The target was the DUF1934 domain-containing protein from an unclassified Ligilactobacillus.

Target sequence: MAERGIPVNIHIETRHWQDGERDDLTQDVTGHYVQMGDTLYLRYDEQLDNQPPAVVTMRIKADGTVRLSRNHEELQMKLFFAANQRVEATYRTPYGLIPIDTETTNLNVAVNRTPLMGTVAIDYRLYTDGQPLGKYQIRLHFNA

Starting nanobody, numbered sequentially along the chain: EVQLVESGGGLVQAGGSLRLSCVASGIRVYFFLMAWYRQPPGNERDWVATILGGYTSYADSVKGRFTVSRDNAKNTLYLQMNSLEPEDTATYYCWDAYRSIWGQGTLVTVSS

The predicted pose of the binder on its target:
Amino acid sequence: MAERGIPVNIHIETRHWQDGERDDLTQDVTGHYVQMGDTLYLRYDEQLDNQPPAVVTMRIKADGTVRLSRNHEELQMKLFFAANQRVEATYRTPYGLIPIDTETTNLNVAVNRTPLMGTVAIDYRLYTDGQPLGKYQIRLHFNA
Amino acid sequence: EVQLVESGGGLVQAGGSLRLSCVASGIRVYFFLMAWYRQPPGNERDWVATILGGYTSYADSVKGRFTVSRDNAKNTLYLQMNSLEPEDTATYYCWDAYRSIWGQGTLVTVSS
């Protein structure tokens, strides 16, 4: 059965930086918007050149928290964002779990139903095995 | 476009050392889970080592002998292989987990 939802265009900018290193990623993809009760879902495929796509799901809950999952073959990353909180994340690999935490410093979501469009802005820090990895930003815009 | 190019393989006697390099373009390797794998002749690829930021981990078979490291200025990963044994003979690949990109590989042959 095909996944239900409203088709949306999604523009995502992800910015990473630490101690003079910087990396920016920009994606323009199509995906689907689903609202189920008080939870919003955005789901899209990240195309990989010679691989099956990675499947990304962003869950935005009524309590203001956001969950981001990215699945590709045996790799699974699950990040949890809650304003001003540091929380254990999961990064599952074939050779074990990578110990990571997220620390959310800014979290804003705005959705308009008519016309259907919205933005998600997340500022956070990652830690690997208790050590800082860097600062990160997600800026996502979608529209039908 | 992300590309990974391995080099540094060759023929080495048992007990010797080699350093492999993986030069990356299209990403800053510091921010992504990067790994070394190896494929012995006639076998499947086996995980060797992982690096993400300052975090590293190793397969049991190489702990204490192999060290993964990174030079951020050159956007290059290294695999220092010491105390090599014939069972280390394989094609070695670097891998970017985020985009699942593999390099072309570099052959290491360890003779007794």
């Amino acid at each position: 059965m095909a996944e239900r939802g409203i088709p949306v265009n999604i523009h995502i900018e992800t910015r990473h930086w630490q101690d003079g290193e910087r990396d920016d990623l920009t994606q323009d993809v199509t995906g689907h918007y689903v609202q189920m009760g008080d939870t919003l879902y955005l789901r899209y495929d990240e195309q990989l050149d010679n691989q099956p796509p990675a499947v990304v799901t962003m869950r935005i809950k009524a309590d203001g928290t956001v969950r981001l999952s990215r699945n590709h073959e045996e790799l699974q990353m699950k990040l949890f964002f809650a304003a001003n909180q540091r929380v254990e994340a999961t990064y599952r690999t074939p050779y074990g779990l990578i110990p990571i935490d997220t620390e959310t410093t800014n979290l804003n979501v705005a959705v308009n139903r008519t016309p259907l469009m919205g933005t998600v802005a997340i500022d956070y820090r990652l830690y690997t095995d208790g050590q800082p990895l860097g600062k990160y930003q997600i800026r996502l815009h979608f529209n039908a | 476009e992300v590309q990974l190019v391995e080099s540094g393989g060759g023929l080495v006697q048992a007990g010797g050392s080699l350093r492999l390099s993986c030069v990356a373009s299209g990403i800053r390797v510091y921010f992504f889970l990067m790994a070394w794998y190896r494929q012995p002749p006639g076998n499947e690829r086996d995980w060797v080592a992982t690096i993400l930021g300052g975090y590293t981990s190793y397969a049991d078979s190489v702990k204490g002998r192999f060290t993964v490291s990174r030079d951020n200025a050159k956007n290059t990963l290294y695999l220092q292989m010491n105390s090599l044994e014939p069972e280390d003979t394989a094609t070695y690949y670097c891998w970017d987990a985020y985009r699942s990109i593999w390099g072309q590989g570099t052959l290491v042959t360890v003779s007794s």

All structures and changes in binding described here were computed, and none was checked by experiment.

## Y98→F

The replacement Y98→F, in the binder's CDR3, was predicted to destabilize the complex severely. The tyrosine had hydrogen-bonded to target E46 and lain against L25 and R70, with a backbone hydrogen bond to R70. The variant could not be placed reliably, suggesting that the hydroxyl offered to the acidic E46 mattered. The starting design remained the parent.

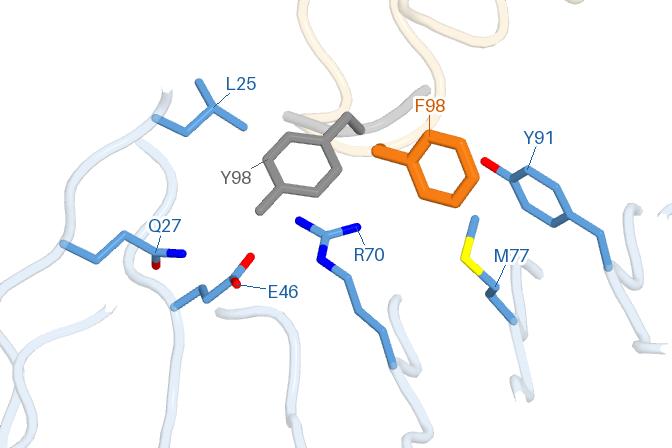
Y98→F laid onto the parent's pose near target E46 and R70, with the old side chain gray, the new one orange and target residues blue. The close-ups each come from a single predicted structure, whose polar contacts are dashed; only those that persist from model to model count as bonds in the text.

## R99→S and S100→T

Together, R99→S and S100→T in CDR3 ranked far lower than the parent. Binder R99 had rested on target L48, while the backbone of S100 bonded to target Q51. No dependable binding mode emerged, and the effects of shortening one side chain and branching the other could not be separated.

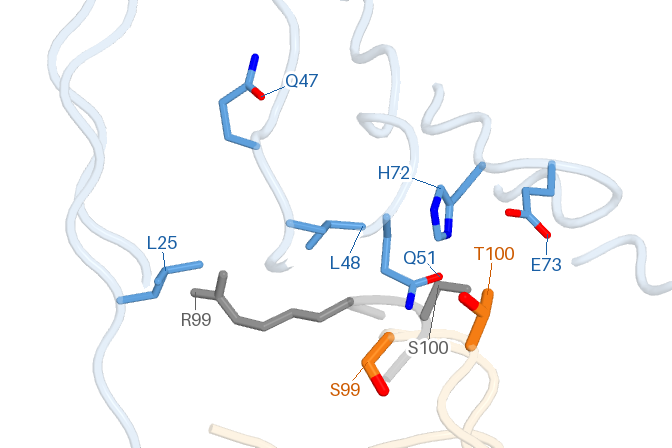
R99→S and S100→T beside target L48, Q51, H72 and E73.

## Y30→M

Predicted affinity increased with Y30→M in CDR1. The tyrosine had contacted target Q18 and L133 and hydrogen-bonded to the L133 backbone. Methionine instead lay against Q18 and E21, bonding to Q18 through its own backbone. Binder R28 gained a hydrogen bond to the target R22 backbone, and binder Y98 settled against E46, although F31 lost contact with target W17. The flexible side chain may have let the loop fit this strand better. This variant became the parent.

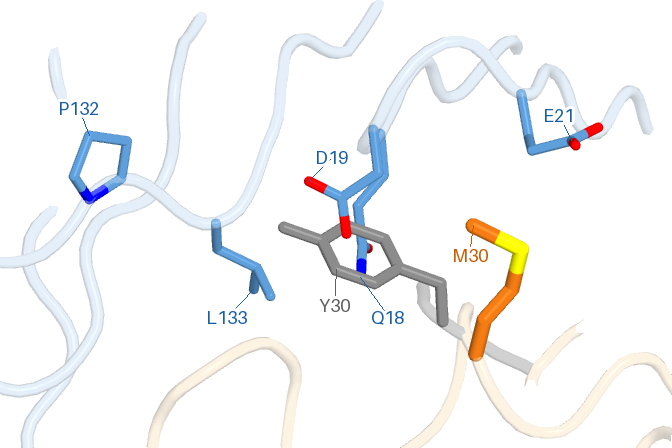
Y30→M among target Q18, E21 and L133.

## I101→T

The CDR3 variant I101→T was predicted to bind more weakly. Isoleucine had only grazed target Q51, and threonine made no lasting contact. Losses appeared elsewhere, including binder M30's backbone bond to target Q18 and the packing of binder R28 and Y98 against target E21 and E46. Isoleucine may therefore have supported the loops indirectly.

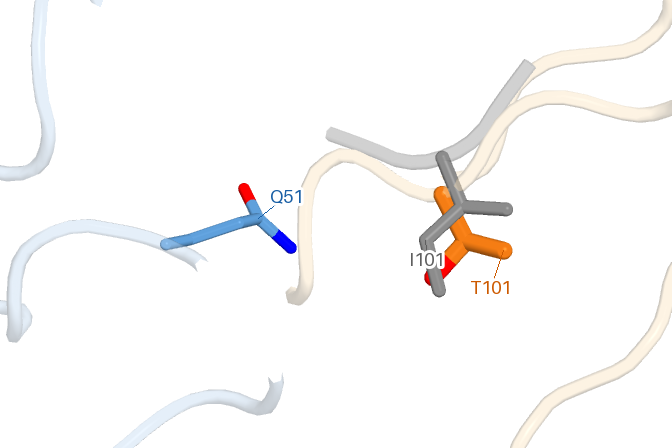
I101→T near target Q51.

## Y98→Q

With Y98→Q in CDR3, predicted affinity decreased sharply. The parent's tyrosine engaged target E46 and R70, whereas the variant had no well-defined position on the target. Glutamine can donate hydrogen bonds, so polarity without the ring's reach and flat surface was apparently insufficient.

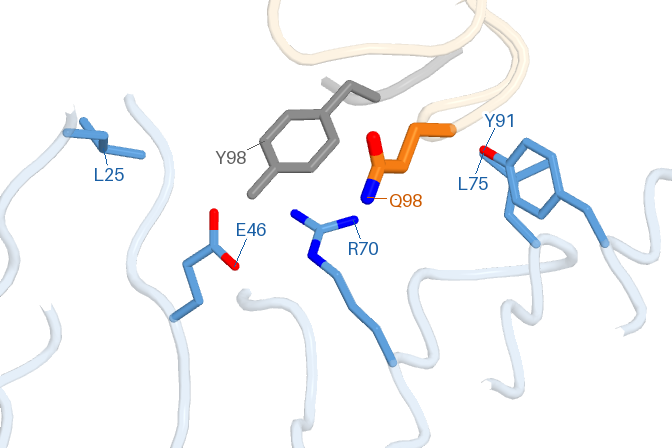
Y98→Q with target L25, E46 and R70.

## F32→Y

F32→Y, in CDR1, was predicted to stabilize the complex. Phenylalanine had made only marginal contact with target D23, but tyrosine formed a hydrogen bond to it. The added hydroxyl probably helped by giving the carboxylate a partner while preserving the ring. The new parent carried both Y30→M and F32→Y.

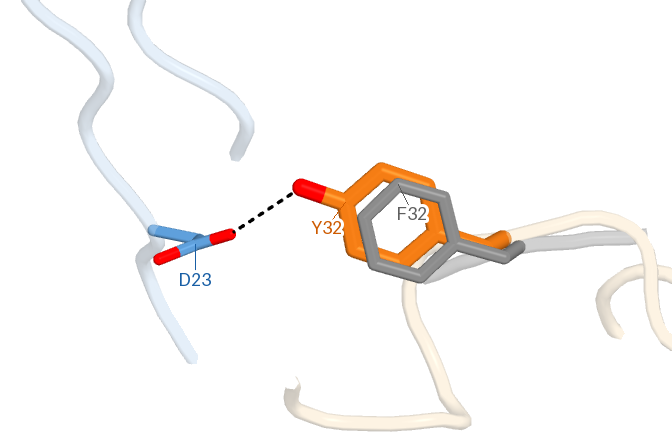
F32→Y next to target D23.

## T50→V and G53→F

A variant combining T50→V and G53→F in CDR2 ranked far lower. Binder T50 had packed against and hydrogen-bonded to target Y95, and G53 had skimmed target Q18 and L133. Valine lacks the hydroxyl, and phenylalanine needs much more room than glycine. Either could have been responsible, as no convincing complex was obtained.

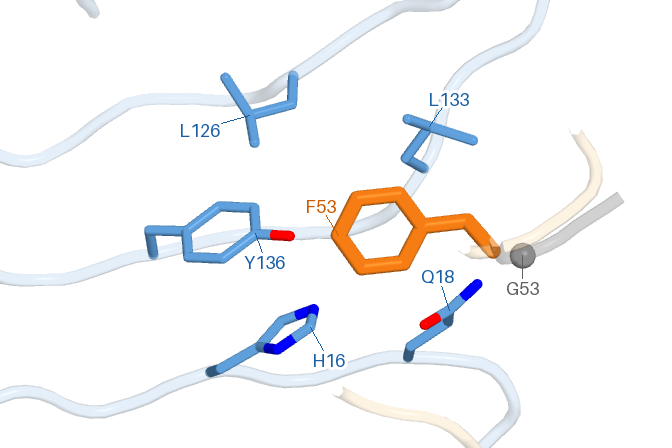
G53→F near target H16, Q18 and L133.

## F31→H

Much weaker binding was predicted for F31→H in CDR1. The phenylalanine had lain across target H16, Q18, E21, R22 and D23, and the variant's placement was uncertain. Although those residues are polar, their carbon atoms offer a packing surface that the smaller, more polar histidine may have covered poorly.

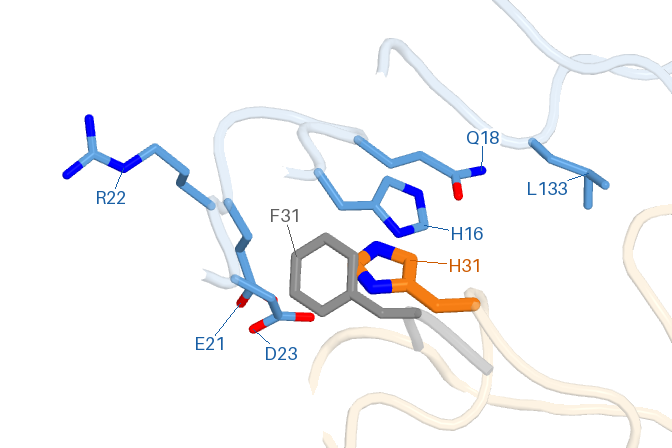
F31→H amid target H16, Q18, E21, R22 and D23.

## Y98→D and R99→H

The CDR3 pair Y98→D and R99→H was predicted to destabilize the complex greatly. Binder Y98 had held target E46 and R70, whereas R99 only brushed target L48, Q51 and H72. New contacts could not be assigned. Removing the ring and bringing a negative charge toward E46 offered a plausible cause, though the histidine may have contributed.

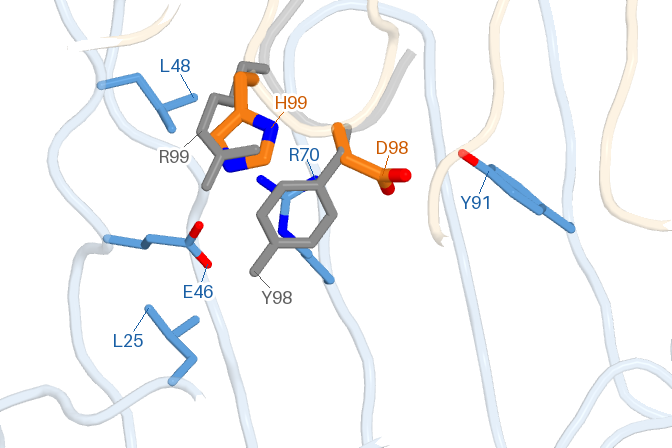
Y98→D and R99→H near target E46, L48 and R70.

## F31→Y

F31→Y in CDR1 lowered predicted affinity steeply. No trustworthy arrangement replaced the parent's packing against target H16, Q18 and E21 through D23. Taken with the histidine result, this suggested a closely fitted site with little tolerance for a polar group in or on the ring.

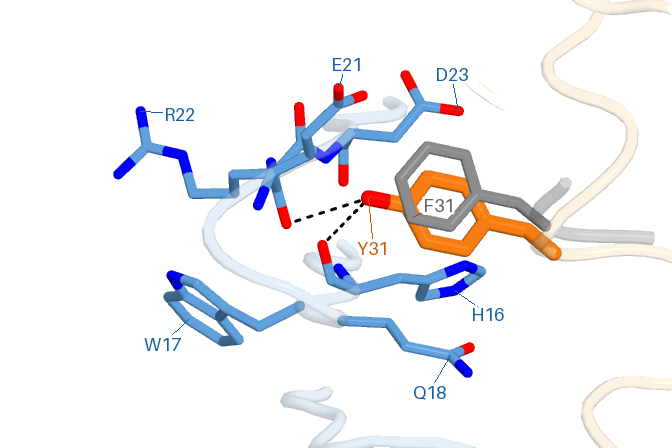
F31→Y alongside target H16, Q18, E21 and D23.

## Y98→W

The variant bearing Y98→W in CDR3 ranked far below the parent, and its orientation on the target was unresolved. Tryptophan is aromatic and can donate a hydrogen bond, but it is bulkier and its donor points elsewhere. The site at target E46 and R70 seemed to require tyrosine's particular geometry.

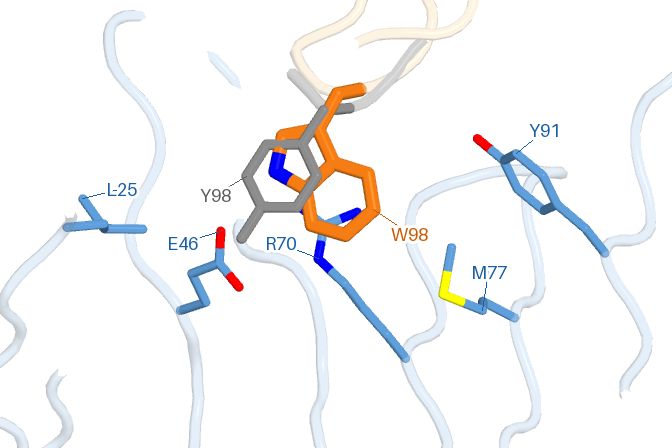
Y98→W with target E46, R70, M77 and Y91.

## F31→N and L33→W

Predicted affinity fell markedly when F31→N and L33→W were combined in CDR1. Binder F31 had covered the patch around target H16, and L33 had nestled against target Y91 and I98. Without a reliable model of the variant, loss of the first ring and crowding by the new one both remained possible explanations.

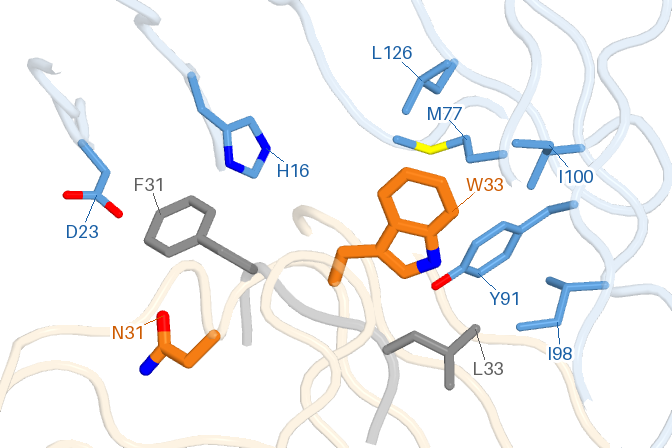
F31→N and L33→W near target H16, D23, Y91 and I98.

## Y55→W

Y55→W in CDR2 was predicted to weaken binding. Tryptophan kept the tyrosine's contacts with target I98, P99, T128 and D129, but binder T50 lost both its hydrogen bond and its packing with target Y95. The larger ring may have displaced this neighbouring part of the interface while gaining no new partner.

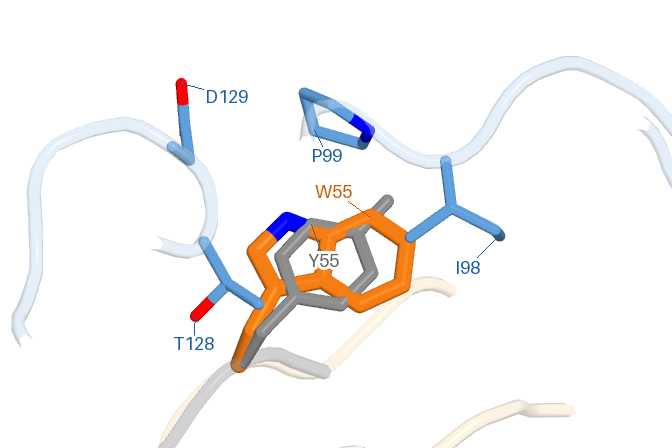
Y55→W against target I98, P99, T128 and D129.

## V29→I and A97→G

With V29→I in CDR1 and A97→G in CDR3, the nanobody was predicted to bind far more tightly. Neither residue at position 29 made a persistent target contact. Alanine 97 had lightly touched target L75 and Y91, whereas glycine formed a backbone hydrogen bond to Y91. Binder W95 gained packing against target P94, and binder Y98 and the R99 backbone gained hydrogen bonds to target R70 and Q51, respectively. Binder Y32 lost its bond to D23, and R28 its packing against target E21.

Glycine may have let CDR3 settle closer, but an indirect contribution from isoleucine could not be excluded. Both replacements were carried forward.

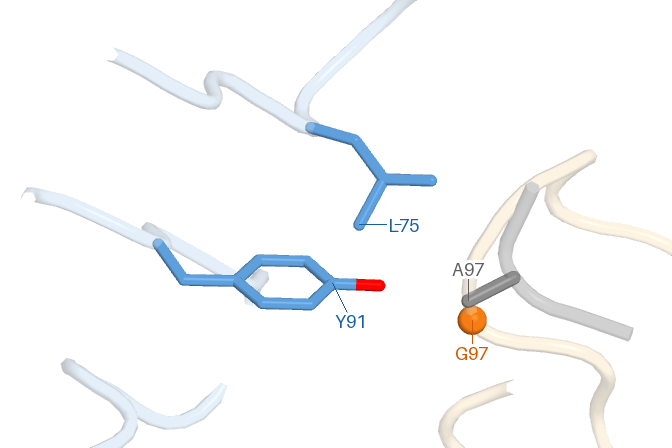
A97→G beside target L75 and Y91.

## T50→W and Y55→H

The CDR2 replacements T50→W and Y55→H ranked lower than the new parent. Tryptophan rested on target I98 and P99, giving up threonine's interactions with Y95. Histidine retained target T128 and reached Q131 but lost I98, P99 and D129. Binder L52 also left target T128, and S100 lost its hydrogen bond to target E73. The new packing apparently did not offset these losses.

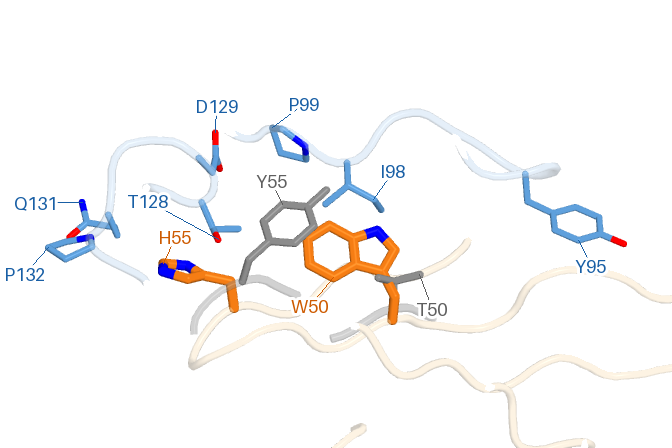
T50→W and Y55→H among target Y95, I98, P99, T128 and Q131.

## The resulting design and the target's preferences

The best design carried V29→I, Y30→M, F32→Y and A97→G, and ranked far higher than the starting nanobody, with a confidently predicted interface.

Final sequence: EVQLVESGGGLVQAGGSLRLSCVASGIRIMFYLMAWYRQPPGNERDWVATILGGYTSYADSVKGRFTVSRDNAKNTLYLQMNSLEPEDTATYYCWDGYRSIWGQGTLVTVSS

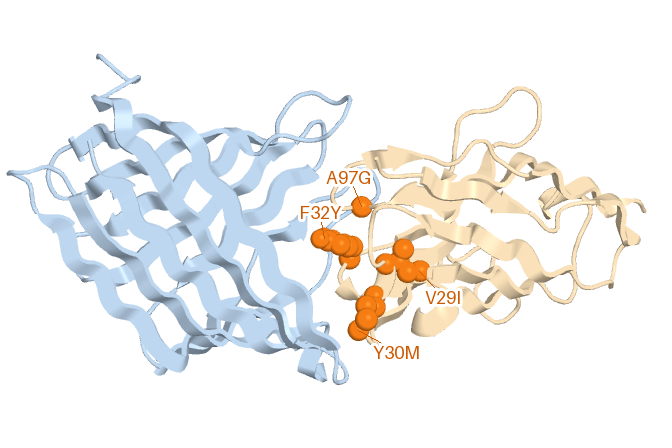
The whole final complex, with the target pale blue, the binder pale orange and side chains differing from the start as orange spheres.

The predictions favored two specific aromatic residues on the binder: tyrosine at 98, hydrogen-bonded to target E46 and R70, and phenylalanine at 31, spread across H16, Q18 and E21 through D23. They also favored flexible methionine at 30 and glycine at 97 combined with isoleucine at 29. Tyrosine at 32 helped when introduced, although its bond to target D23 did not persist.

Around these positions, binder R28 formed a salt bridge with target E21, the small polar T50 bonded to target Y95, and binder L33, W47, L52, Y55 and W95 supplied nonpolar packing. The predictions argued against even conservative replacements at binder positions 31 and 98, against tryptophan at 55 or threonine at 101, and against changes that cost the contact with target Y95.